User: The target is a bacterial DUF1493 family protein: MDIDATVHGLIEKHFWKMDNDTSLSDGDHVVLPEDMNSFLNDYSESLNVYIESFNFRRYFPNTGIWVLPNAILPEYLKTDHHKPEPLTVQMFIESAKAGRWLYD
The starting antibody Fv is: VH: EVQLLESGGGVVQPGGSLRLSCAASGFTFSDYAMNWVRQAPGRGLEWVSAIRAVYGKTYYADSVKGRFTISRDNSKNTLYLQMNSLRAEDTAVYYCAKDNPFFTGYYGLSPMDYWGQGTLVTVSS VL: DIVMTQSPLSLPVTPGEPASISCRSSQSVRNFFMPSTSDWYLQKPGQSPQLLIYLNFIRASGVPDRFSGSGSGTDFTLKISRVEAEDVGVYYCMQKLNLKATFGQGTRLEIK

Folding the sequences together gives this model.
């Protein structure tokens, strides 16, 4: 199995063609976080990658719910205030070679 | 104030085609994802298809994939559903429904806050 | 894909009494995006569906506070503290996953 080619094939299937150093979470090629769920499932299944430690909100911070004050929202709906951490195609390639998510 | 009005329903033979329209007003149509949801007579709601504002990405229920095509014309504030290869089980009232991503900040969690009155499609010999 | 299973499918209620509707998601794929949530819709006789509750517990505009919702894991609940005659209709839970929506079968609430 060519891991690099398989990861790029999945990226093109769910998004568009990207280079290894392209970030999905910041920069000029930010993807929609809603589409990441389909990609992550496909990636984990296709490449047998253990991704239980993947922290979604590190890369796709919550933007909040404008109709309610943040203070009364449950934690999973609260606004995050950190900047998105970069999430590159290379990180997926390296994690697939290791068989588990390496970035936490 | 938000208004959605479906049209284009009617009686069609199996294997035939229909195109549904949904005229939208009272909101900036191009900013919102739109859905088609159907209800067979005496039955529950079944989601059919959605089209997003961003990228115009489309999504389909497995029961209609390959036969139905959702599209939008933002210059006319109109949502469309092209239905081909129609079957008896496609008989239903078809609703268009507007998402509201601003309630949740995400299209994947946005509720359908406004619905049209529906248009009846009958697939009968 | 998701299957949303509602219980009960028929709910006759005496006016002034509480009602509770359960919904369970089969959710066969992982959701890295958010914990599972359900939206609730009411279709009154002869009307189009209307949004009642979203994200488990947030009431839509104009919905009386006798309606409340909750959820834990794949189990979701809609409660009506005191049923009124105007509450008659069919209640649907709905969940989105991977941007596809799935409705439960519906619960028909009727006055005894």
How does it sit?

Expert: All structures and binding effects here are computed, not measured. Each chain is numbered sequentially, without an antibody scheme.

Heavy-chain R52 and K57 form salt bridges at the target's acidic E34/D35 pair. Light-chain R30 pairs with target E52, while light-chain F32 packs against target L40 and I51. Other light-chain residues cover the target's Y76 and L77.

User: What do heavy-chain Y107K with light-chain F32I and L97Y do?

Expert: They bring a large predicted loss, with no reliable pose to inspect. Of the replaced residues, only F32 had substantial contacts, so losing its ring may matter, though nothing isolates it.

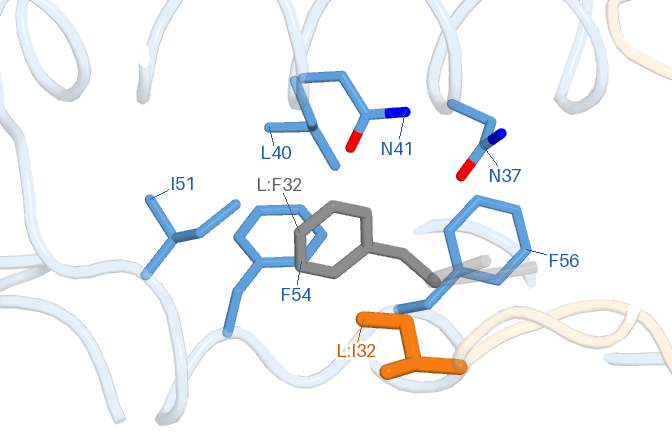
Light-chain F32I near target L40 and I51, with the old side chain gray, the new orange and target residues blue. Here and below, any dashes link polar atoms that lie close in one sampled model; the text follows the consensus of the predictions, so the two can differ.

User: What about heavy-chain T104Y with light-chain R30V and N98E?

Expert: This mutant ranks lower. V30 loses the salt bridge to target E52 and backbone hydrogen bonds to target N37 and N41. E98 drops hydrogen bonds to target N37 and S38, and may suffer beside an acidic surface. Y104 finds no steady partner.

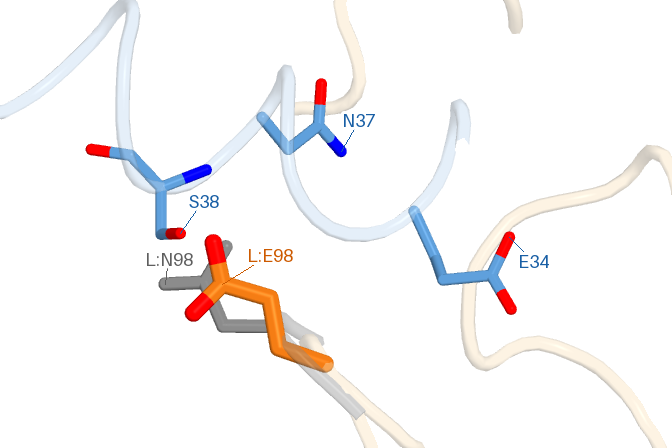
Light-chain N98E near target E34, N37 and S38.

User: And heavy-chain Y55W with Y106N?

Expert: The ranking is essentially unchanged. W55 preserves aromatic packing on target W16. N106 gives up the tyrosine's hydrogen bond and packing with target N62, suggesting these are dispensable here.

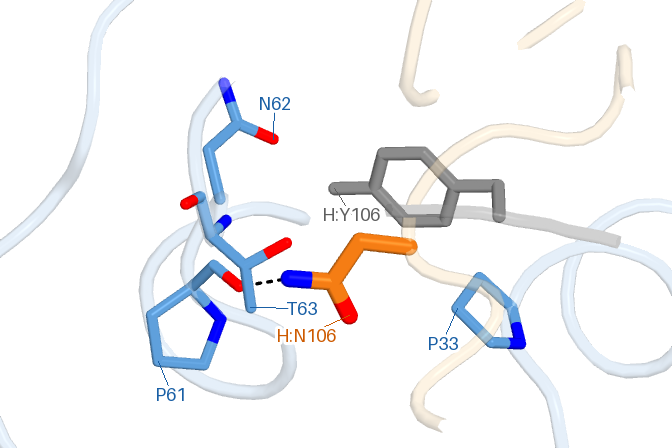
Heavy-chain Y106N near target P61, N62 and T63.

User: How do heavy-chain V54F and F103L with light-chain F32L fare?

Expert: They are predicted to impair binding severely, leaving no trustworthy pose. V54 had packed on target L32, where phenylalanine might be too bulky. Both mutants replacing light-chain F32 lose their pose, hinting that its ring matters, although each carries other mutations.

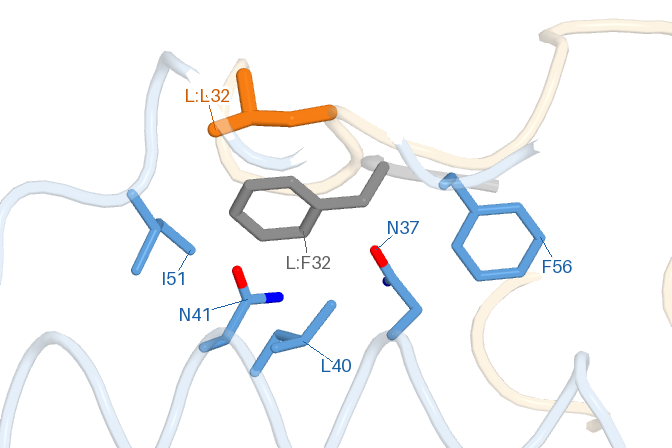
Light-chain F32L near target L40, I51 and F56.

User: What happens with light-chain F33H and T37L?

Expert: The pair gives a large predicted gain and becomes the best design so far. H33 keeps packing on target F56 but leaves target P33 and E34. L37 packs on target Y76, which threonine only grazed. Leucine's longer nonpolar side chain plausibly suits that ring, but either mutation could be responsible.

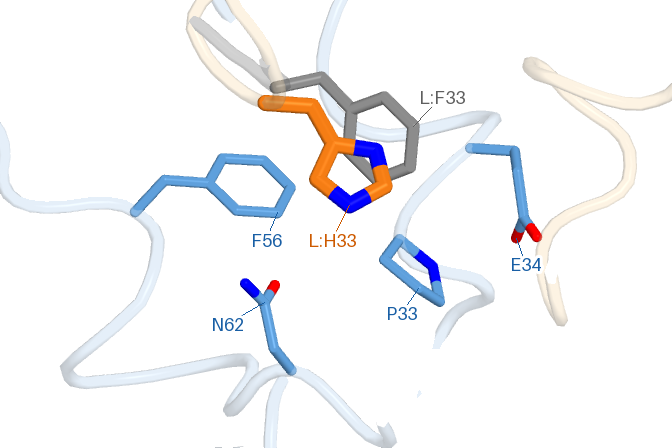
Light-chain F33H near target P33, E34 and F56.

User: From there, what about heavy-chain L109I with light-chain Y54L and L55I?

Expert: The mutant ranks lower. I55 still packs on target L77, I109 just brushes it, and L54 loses a faint touch on target V67. These small shifts do not explain the drop.

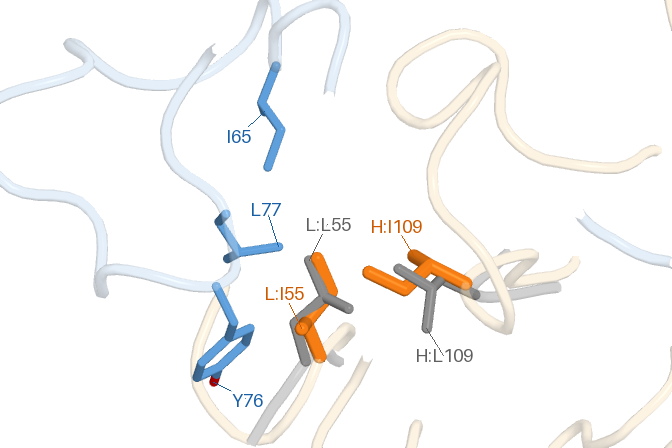
Light-chain L55I and heavy-chain L109I near target Y76 and L77.

User: And light-chain H33F, M34L and L99Y?

Expert: The result is a predicted loss. F33 still meets target F56, while L34 keeps target Y76 but loses L77. Y99 adds a hydrogen bond to target E34, yet heavy-chain K57 and Y59 lose their bonds to target D35, perhaps a costly exchange.

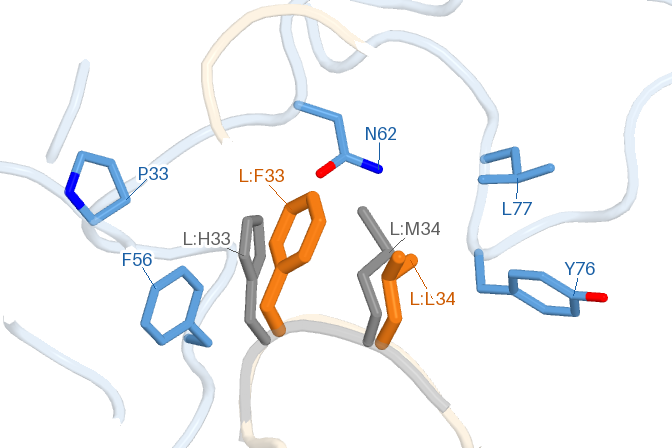
Light-chain H33F and M34L near target F56, Y76 and L77.

User: What do heavy-chain F103Y and T104L with light-chain L37V do?

Expert: They rank far lower. Y103 packs on target I65, L104 makes a backbone hydrogen bond to target T63, and the shorter V37 still reaches target Y76. However, heavy-chain R52 loses its salt bridge to target D35, and light-chain packing on target L77 and S38 thins. No single cause is clear.

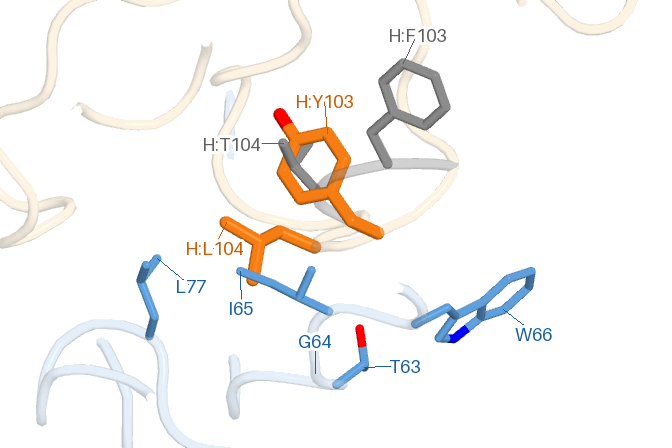
Heavy-chain F103Y and T104L near target T63, G64 and I65.

User: How about heavy-chain F102L with Y106R?

Expert: A large predicted loss follows. L102 only skims target W66, as phenylalanine did, and R106 trades a glancing contact with target E34 for packing on P33. The contacts leave the loss unexplained.

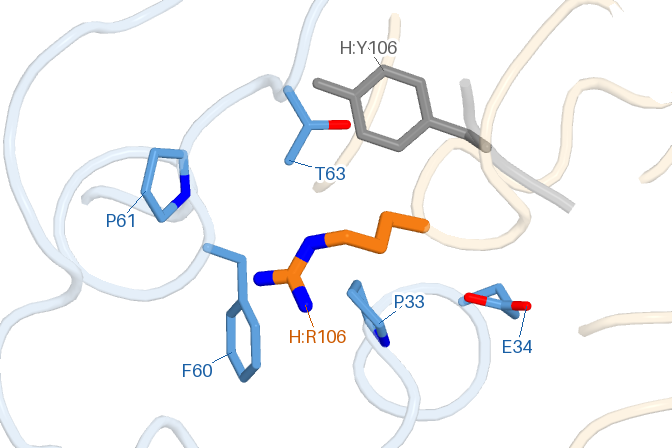
Heavy-chain Y106R near target P33 and E34.

User: And heavy-chain F102Y with light-chain R30K and M34L?

Expert: Predicted binding stays about level. K30 retains the salt bridge to target E52, suggesting either positive side chain serves, though the backbone hydrogen bond to target N37 goes. Y102 gains packing on target V67, while L34 loses target L77.

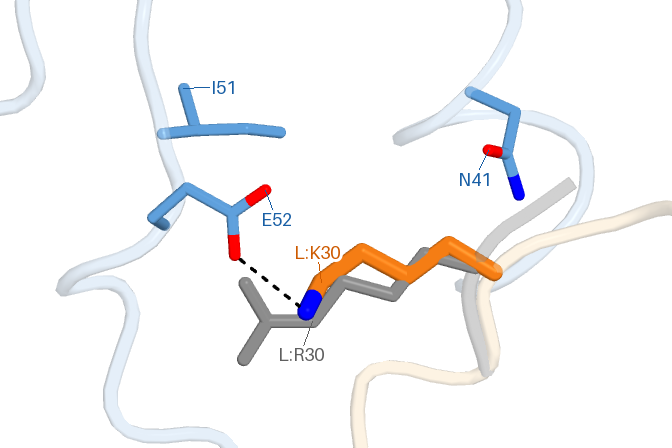
Light-chain R30K near target N41 and E52.

User: What about heavy-chain F102L with light-chain M34L and L99G?

Expert: This mutant ranks higher and becomes the best design so far. L102 makes only faint contacts, L34 keeps target Y76, and G99 largely withdraws from target E34. Heavy-chain Y55, K57 and Y59 gain contacts with target V30, L32 and D35 respectively, although heavy-chain R52 loses its bridge to D35. Removing the leucine at 99 may let that loop settle, but its effect is not isolated.

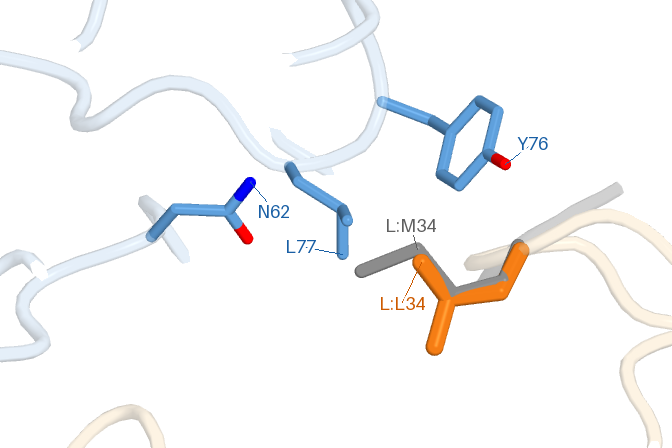
Light-chain M34L near target Y76 and L77.

User: What comes of heavy-chain Y106F with light-chain P35D and Y54H?

Expert: They are predicted to impair binding sharply. F106 packs more widely but, lacking a hydroxyl, loses hydrogen bonds to target N62 and T63. H54 has no steady contact. D35 abandons proline's packing on target Y76, and a charge plausibly suits that nonpolar patch poorly.

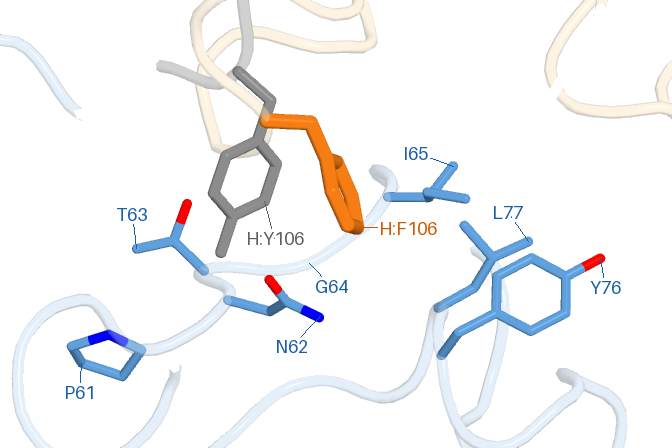
Heavy-chain Y106F near target N62, T63 and I65.

User: And heavy-chain T104S with light-chain N31D and N98P?

Expert: That combination ranks lower. S104 and D31 gain hydrogen bonds to target T63 and N37 respectively. But proline cannot donate the bond N98 made to target N37, and light-chain R30 also loses its bond there, which may outweigh the additions.

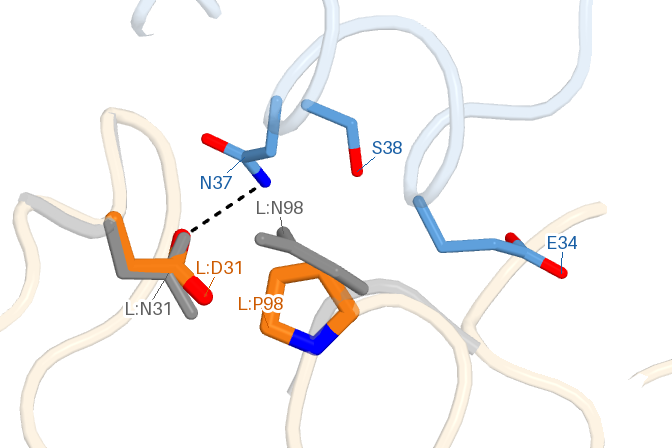
Light-chain N98P and N31D near target N37 and S38.

User: What do heavy-chain G105Y, Y106R and S110G do?

Expert: They give a predicted gain and are carried forward. Positions 105 and 110 have no steady target contact before or after. R106 surrenders hydrogen bonds to target N62 and T63, while heavy-chain T104 now packs on T63. Y106R also appeared in a large loss, so its effect seems context-dependent, perhaps through loop shape.

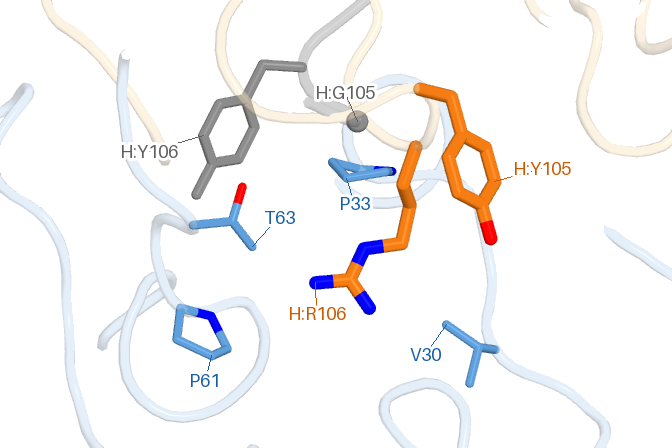
Heavy-chain Y106R and G105Y near target V30, P33 and T63.

User: Which design is best overall?

Expert: That last mutant, which ranks far higher than the start and has a confidently predicted interface. It carries heavy-chain F102L, G105Y, Y106R and S110G, plus light-chain F33H, M34L, T37L and L99G.
Its sequence is: VH: EVQLLESGGGVVQPGGSLRLSCAASGFTFSDYAMNWVRQAPGRGLEWVSAIRAVYGKTYYADSVKGRFTISRDNSKNTLYLQMNSLRAEDTAVYYCAKDNPLFTYRYGLGPMDYWGQGTLVTVSS VL: DIVMTQSPLSLPVTPGEPASISCRSSQSVRNFHLPSLSDWYLQKPGQSPQLLIYLNFIRASGVPDRFSGSGSGTDFTLKISRVEAEDVGVYYCMQKLNGKATFGQGTRLEIK

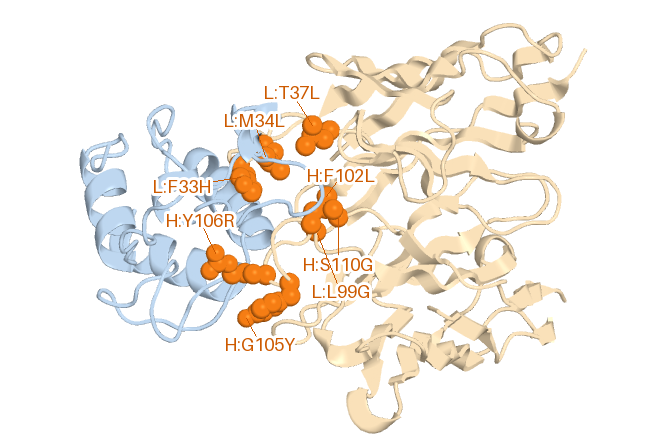
The final complex, with the target pale blue, the binder pale orange and side chains differing from the start as orange spheres.

User: What does this target want from a binder?

Expert: The predictions favor positive side chains facing its acids: heavy-chain R52 and K57 at target E34 and D35, and light-chain arginine or lysine at 30 for target E52. They favor aromatics at heavy-chain 55 against target W16 and light-chain 32 against target L40 and I51. Light-chain H33 meets target F56 and N62, N98 hydrogen-bonds to target N37, and nonpolar L34, P35 and L37 cover target Y76.

They suggest avoiding replacement of light-chain F32 or N98, charge beside target Y76, and new contacts that displace established ones. Since mutations always came in groups, each preference remains an inference.